# Shaping a minibinder for limonene-1,2-epoxide hydrolase

How can a small protein grip a surface that is partly greasy and partly charged? This site on bacterial limonene-1,2-epoxide hydrolase offered an alanine-rich helix, a largely hydrophobic loop and a helix bearing charged side chains. A binder had to cover the nonpolar atoms while leaving polar groups with partners or access to water.

The target sequence: MARLFSILSEVIAAWQAKDVEAVLAHMADDIVWHYAAPGMPPVRGKAGAEKLLRRFQADMHDIQWRIFNHAEAGNLLFLEGVDDYRTTDGKRMAVPYAGVLEFQGDLIIGWRDYVDLGVIAAQKAGEPFTAQVEALLARKAGR

The 64-residue starting binder: SPFPGFSKETLDKFEAFLKTPAGKKLHAIFAKRPNGYRQLFNFVVAMGFDRAAELDDEEIEAFQ

This is the structural model for those sequences.
């Protein structure tokens, strides 16, 4: 198993357990996190990242963040998957995901989430999943 | 409606959000962008209306 993906696997397990402190423990103090690249400004620093993680998890339940494929290049980890969860009011979310993580040693110094806020907004408004999203949900977690 | 396919409830919540202190500031920032009203709508719905209303001045300033 690739080293950087093993670290991400620990982060995913922590996030699925809603353990924000365990997620933060993998982040560098000076992390730059693009939580909705390219549409939104990044969050800079661990304190700001904590505020945003707690803000997100407040409405996220039964989290299953599945990674279909990943690749490492030096200190970079590239991945694709789906972020599958339920909102507090019971809506099913299935967010197509691609991302890049930058590492310094074992700590995440940069994180770019390439997600479509329009897709997320439509799903939160209760629109049925597109055929493409349904296909992603049917995929098994990859290597 | 500038947001076809969304419920009246969602549109009413967005209009109410725009009247909050955070909403007024974000609206002014995004109004300077070519597609800013739609970008703001997508962000607020995705974040959640209550959570977006909790953004502080430092977080809002990051959108400049």
């Amino acid at each position: 198993m690739a080293r950087l993906f093993s670290i991400l696997s620990e982060v995913i397990a922590a996030w699925q357990a809603k353990d924000v402190e365990a997620v933060l423990a993998h982040m560098a103090d000076d992390i730059v996190w693009h939580y909705a690249a390219p549409g939104m400004p990044p969050v800079r620093g661990k304190a700001g990242a904590e505020k945003l993680l707690r803000r997100f998890q407040a409405d996220m339940h039964d989290i299953q963040w599945r990674i279909f494929n990943h690749a490492e290049a030096g200190n970079l980890l590239f991945l694709e998957g789906v972020d599958d969860y339920r909102t507090t009011d019971g809506k099913r979310m299935a967010v197509p995901y691609a991302g890049v993580l930058e590492f310094q040693g074992d700590l995440i110094i940069g994180w770019r989430d390439y997600v479509d806020l329009g897709v997320i907004a439509a799903q939160k408004a209760g629109e049925p999943f597109t055929a493409q999203v349904e296909a992603l949900l049917a995929r098994k977690a990859g290597r | 409606s500038p947001f076809p396919g969304f419920s009246k409830e969602t549109l009413d919540k967005f209009e109410a959000f725009l009247k909050t202190p955070a909403g007024k500031k974000l609206h002014a920032i995004f109004a300077k962008r070519p597609n800013g009203y739609r970008q703001l709508f997508n962000f607020v719905v995705a974040m959640g209306f209550d959570r977006a209303a909790e953004l502080d001045d430092e977080e809002i300033e990051a959108f400049q």

All structures were predicted, and each effect came from comparing computed interfaces rather than from measurement.

## 1. Phe6Tyr

Binder Phe6, in a loop, lay against target Ala121, Ala122 and Ala125. Adding a hydroxyl was predicted to boost binding, and the edit was carried forward. Tyr6 kept only the Ala122 and Ala125 contacts, so the packing did not explain the gain.

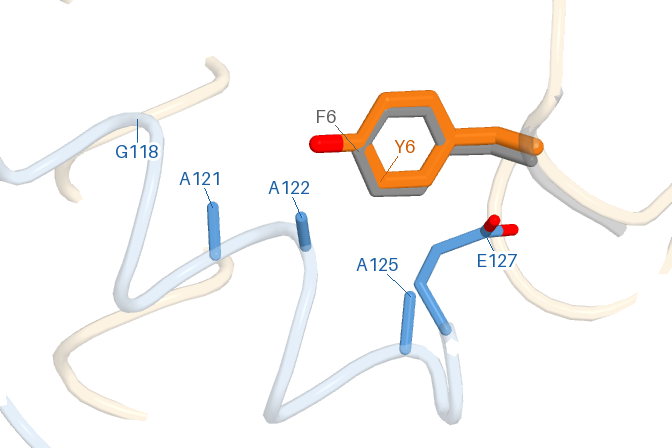
Phe6Tyr near target Ala121, Ala122 and Ala125, with the old side chain gray, the new one orange and target residues blue. Each close-up shows one of several predicted models, with close polar atoms joined by dashes; the text goes by what most predictions agree on, which may be fewer bonds.

## 2. Val45Ala/Met47Arg/Glu54Leu/Asp56Ile

On binder helix 3, Val45 touched target Ala121, and Met47 touched target Arg55 and Phe56. Farther along, Glu54 grazed Arg55, and Asp56 formed a salt bridge with target Lys51. The predicted effect was strongly negative, and the variant was dropped. It had no reliable pose, perhaps because adding arginine and removing two acids suited this basic patch poorly.

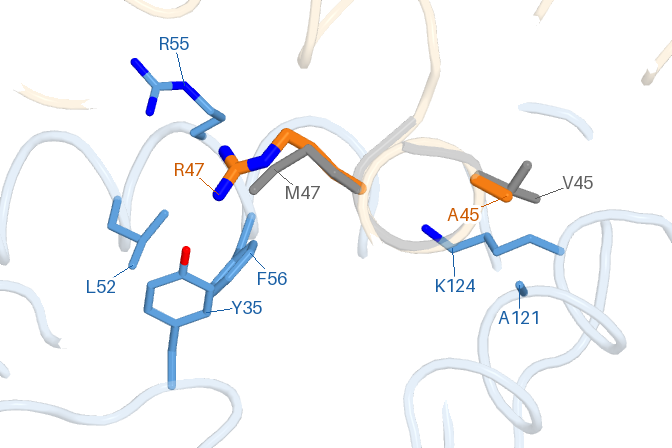
Met47Arg and Val45Ala, superimposed on the earlier pose, near target Arg55, Phe56 and Ala121.

## 3. Asp56Gly/Phe63Tyr

Binder Asp56 reached from a loop to target Lys51, while Phe63, on helix 5, rested on target Met40 and Pro41. This variant greatly underperformed the best design so far in silico. Its placement was uncertain, and the lost charge, a looser loop or the added hydroxyl could each have been responsible.

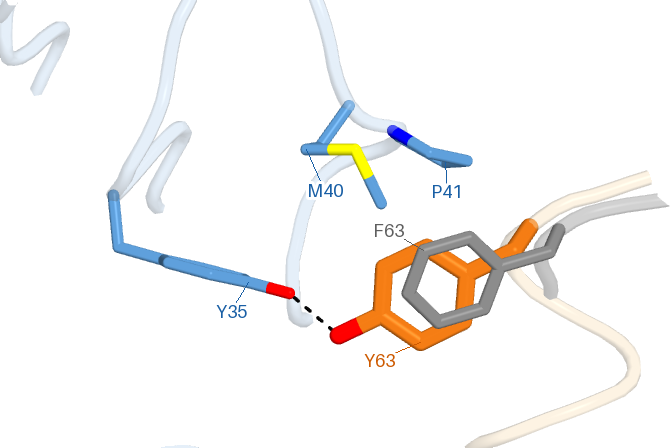
Phe63Tyr beside target Tyr35, Met40 and Pro41.

## 4. Asn42Phe

Asn42, on binder helix 3, sat against target Leu117 and Gly118. Phenylalanine was predicted to diminish binding sharply. It touched only Gly118, while binder Met47 lost target Arg55 and Phe56, and binder Arg51 lost its salt bridge to target Asp59. A bulky ring so near the target's backbone probably displaced the binder.

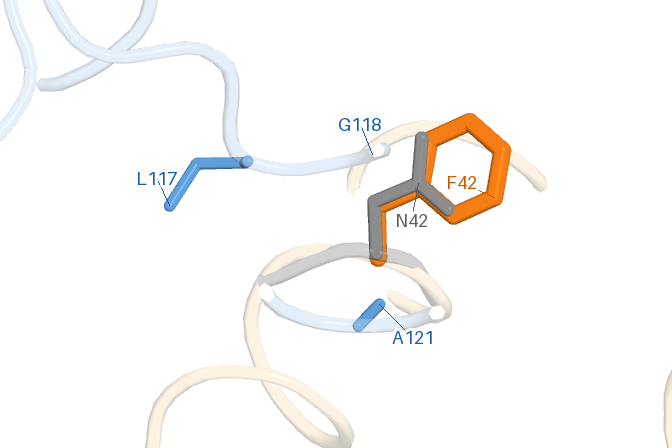
Asn42Phe with target Leu117, Gly118 and Ala121.

## 5. Phe43Ser/Val45Phe/Arg51Lys/Phe63Val

Binder Phe43 and Phe63 together covered target Tyr35, Met40 and Pro41. Binder Val45 met target Ala121, and Arg51 met target Arg55 and Asp59. The combination was predicted to be highly deleterious, and no dependable pose emerged. Stripping two rings from the loop contact was a plausible cause, though four edits prevented a firm assignment.

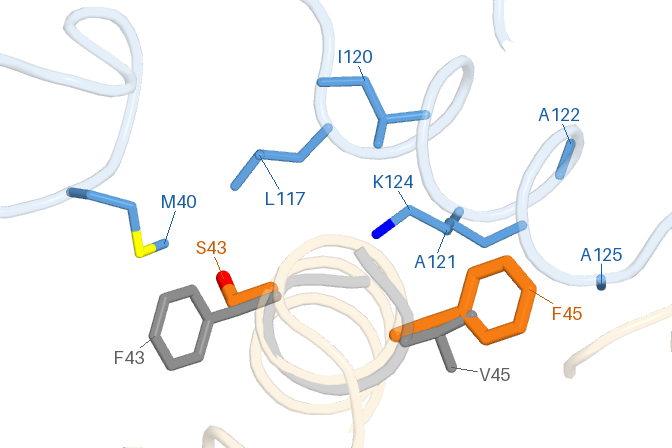
Phe43Ser and Val45Phe, overlaid on the earlier pose, near target Met40, Leu117 and Ala121.

## 6. Val45Met

The binder's short, branched Val45 contacted only target Ala121. Methionine was predicted to be neutral and was not kept. It additionally reached target Lys124 and Ala125, but binder Arg51 lost its salt bridge to target Asp59, so gains and losses may have cancelled.

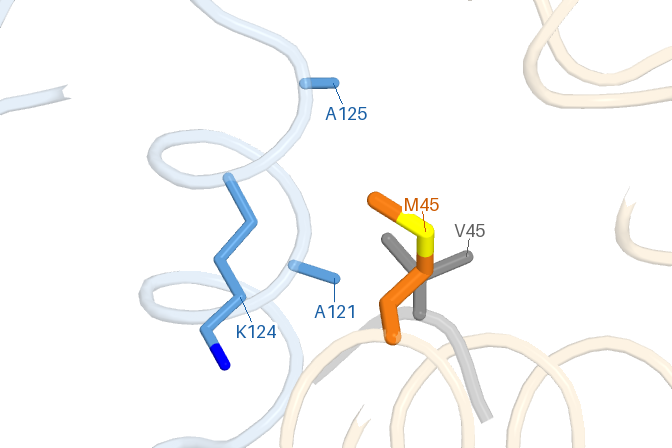
Val45Met alongside target Ala121, Lys124 and Ala125.

## 7. Phe43His/Glu59Asp

Phe43, on binder helix 3, leaned on target Tyr35 and Met40, and Glu59, on helix 5, paired with target Arg55. In silico, the variant underperformed by a wide margin and could not be placed reliably. A more polar ring may have packed poorly, or the shorter acid may have fallen short of its partner.

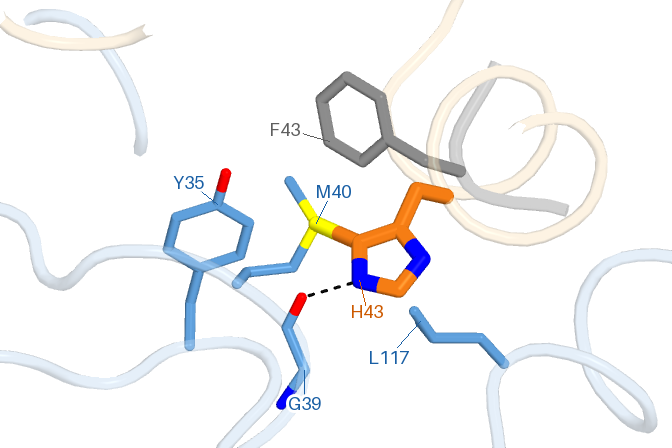
Phe43His among target Tyr35, Gly39, Met40 and Leu117.

## 8. Phe63Tyr

Here binder Phe63, which covered target Met40 and Pro41, was edited alone. The predicted effect was strongly negative, again without a trustworthy pose. One hydroxyl thus sufficed to account for variant 3, although Asp56Gly was not thereby cleared. This nonpolar contact likely offered the hydroxyl too little room or no partner.

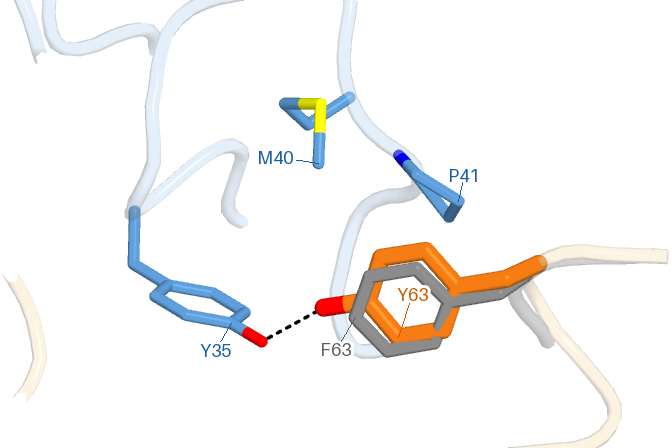
Phe63Tyr with target Tyr35, Met40 and Pro41.

## 9. Arg51Tyr/Phe63Leu

Arg51, on binder helix 4, lay along target Arg55 and paired with target Asp59; binder Phe63 touched target Met40 and Pro41. Together the edits were predicted to diminish binding. Tyr51 hydrogen-bonded to target Tyr35 and contacted Leu52 and Arg55, while Leu63 retained only Pro41. The new contacts apparently did not repay the lost salt bridge and Met40 packing.

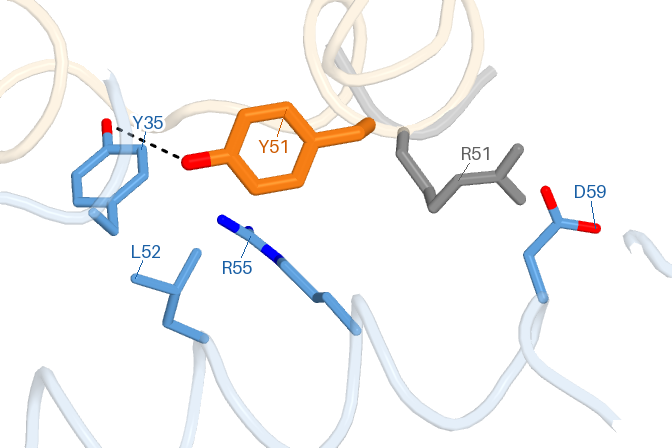
Arg51Tyr near target Tyr35, Leu52, Arg55 and Asp59.

## 10. Phe43Tyr/Ala52Val

Binder Phe43 touched target Tyr35 and Met40, whereas Ala52, on helix 4, had no lasting target contact. The variant outperformed the best design so far in silico, and both edits were kept.

Tyr43 held the old contacts, hydrogen-bonded to target Tyr35 and reached Ala36 and Leu117. Binder Arg33 also gained a hydrogen bond to the backbone of target Gly39. Val52 still made no steady contact, so the tyrosine, a ring with a satisfied hydroxyl, was the likelier contributor, though it was not tested alone.

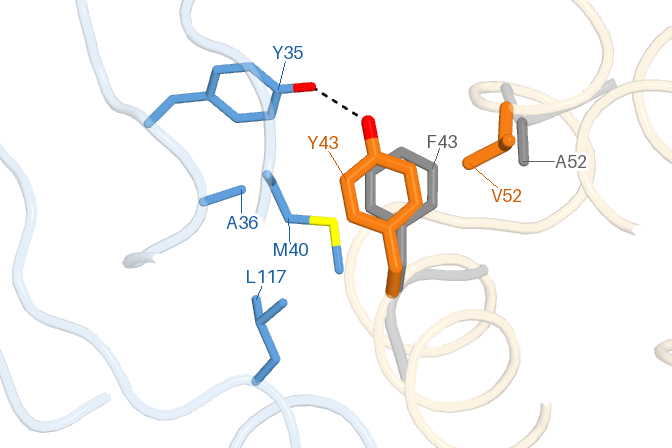
Phe43Tyr and Ala52Val, with target Tyr35, Ala36, Met40 and Leu117.

## 11. Phe63Leu

The binder's Phe63 still lay over target Met40 and Pro41. Leucine was predicted to be deleterious. It merely brushed the target loop, and the binder lost its hydrogen bond to target Gly39 and its salt bridge to target Asp59. Hydrophobicity alone seemed insufficient without the ring's breadth and reach.

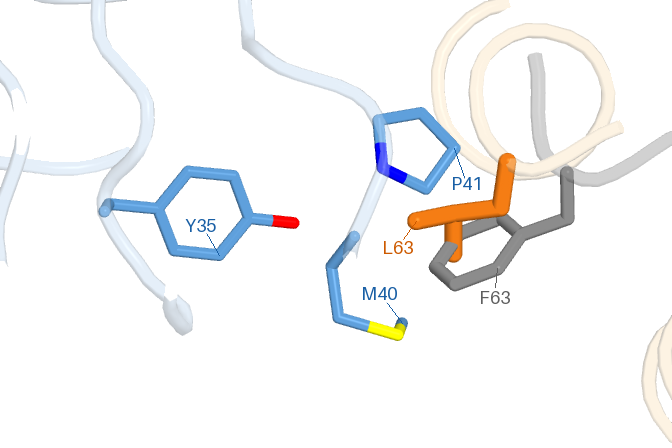
Phe63Leu beside target Tyr35, Met40 and Pro41.

## 12. Arg33Leu/Glu59Tyr

From a binder loop, Arg33 bonded to target Gly39, while binder Glu59 now bridged target Lys51 and Arg55. Replacing both was predicted to diminish binding greatly. Leu33 made no persistent contact, and Tyr59 packed against and hydrogen-bonded to target Tyr35 and Pro41, the latter through its backbone. These were probably poor substitutes for two salt bridges and the arginine's hydrogen bond.

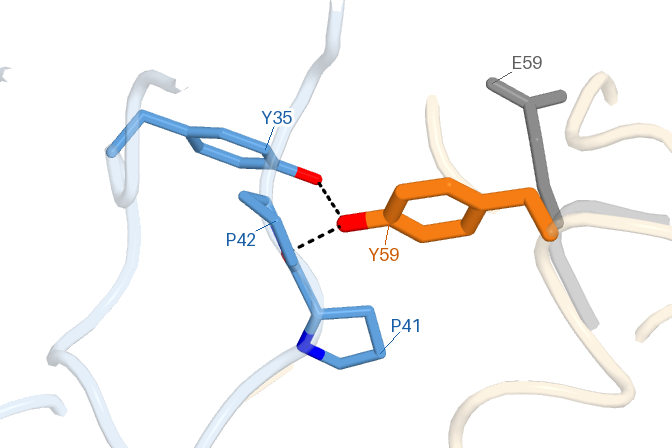
Glu59Tyr near target Tyr35, Pro41 and Pro42, with the earlier binder superimposed on the new pose.

## 13. Phe3Leu/Ala31Ser/Asn42Asp/Val45Met

Binder Phe3, in a loop, and Ala31, on helix 2, had no regular target partners. Asn42 touched target Leu117, and Val45 touched target Ala121. The predicted effect was positive, and all four edits went forward.

Asp42 contacted target Leu117, Gly118 and Ala121, and Met45 spanned Ala121, Lys124 and Ala125; Leu3 and Ser31 gained no partners. Broader coverage of the target helix may have helped, but Val45Met alone had been neutral in an earlier background, and no single edit could be credited.

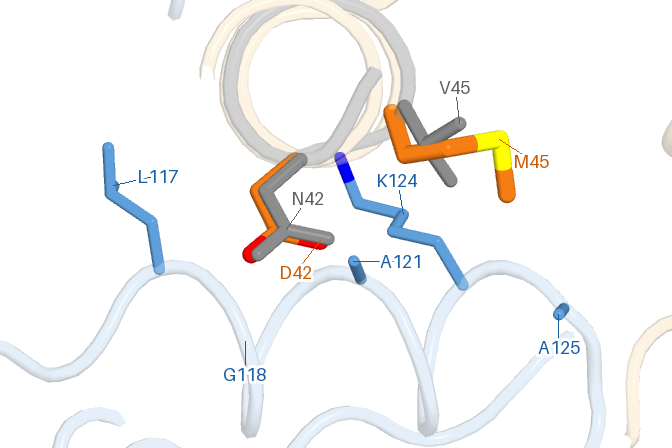
Asn42Asp and Val45Met along target Leu117, Gly118, Ala121, Lys124 and Ala125.

## 14. Asp42Tyr

Binder Asp42 sat against target Leu117, Gly118 and Ala121. With tyrosine there, the design underperformed in silico. Tyr42 lacked the Ala121 contact, and its neighbor Tyr43 lost target Leu117. As with phenylalanine, a large ring seemed to fit this position poorly.

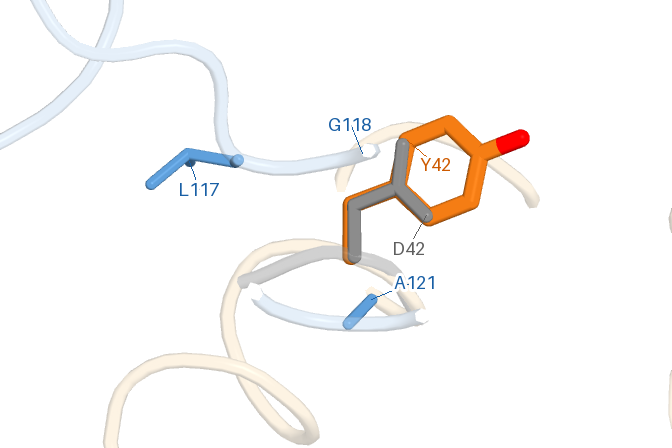
Asp42Tyr facing target Leu117, Gly118 and Ala121.

## 15. His27Asn/Arg51Ser

His27, on binder helix 2, had no stable target contact, while Arg51 touched target Arg55 and Ala58 and paired with Asp59. The edits were predicted to be neutral and were not adopted. Ser51 only skimmed Arg55, suggesting that the salt bridge was dispensable here, as exposed ion pairs often are. Its loss may therefore have mattered little in earlier variants.

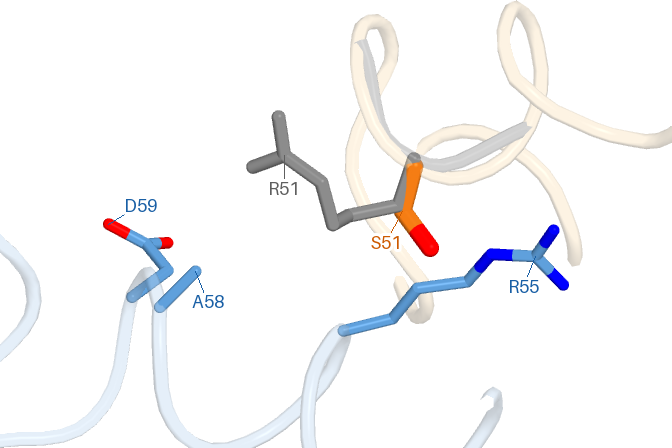
Arg51Ser near target Arg55, Ala58 and Asp59.

## 16. Pro21Lys

Pro21, on binder helix 2, made no sustained contact with the target. The predicted effect of lysine was negligible, and proline stayed. Lys21 found no partner either, presumably because it lay too far from the interface.

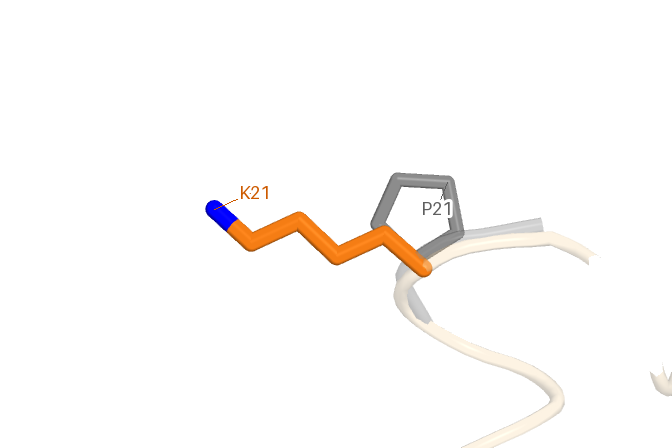
Pro21Lys, with no target residue close enough to be drawn.

## What this target wants

The overall best was variant 13, which far outperformed the start in silico and had a confidently predicted interface. It carried Phe3Leu/Phe6Tyr/Ala31Ser/Asn42Asp/Phe43Tyr/Val45Met/Ala52Val.

Its sequence: SPLPGYSKETLDKFEAFLKTPAGKKLHAIFSKRPNGYRQLFDYVMAMGFDRVAELDDEEIEAFQ

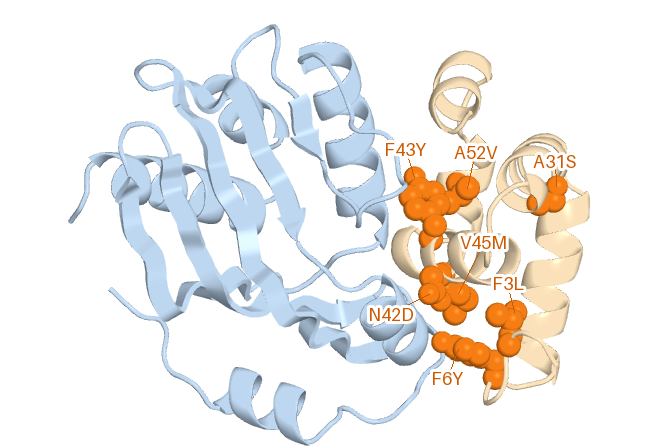
The final complex, with the target pale blue, the binder pale orange and side chains that differ from the start as orange spheres.

Against the target loop from Tyr35 to Pro41, the predictions favored specific aromatic rings: tyrosine at binder position 43, where it found a hydrogen bond, and phenylalanine at 63. Binder Phe30, Arg33, Met47 and Ala62 completed that contact. Along the target helix from Leu117 to Ala125, they favored tyrosine at binder position 6 and a compact polar residue at 42, accompanied by Met45 and Ala46.

Opposite target Lys51 and Arg55, the favored designs kept acids at binder positions 54, 56 and 59, although these were only edited in combination. Binder Arg51 appeared replaceable. The predictions argued against large rings at 42, against tyrosine or leucine at 63 and, less certainly, against serine or histidine at 43 or removal of those acids.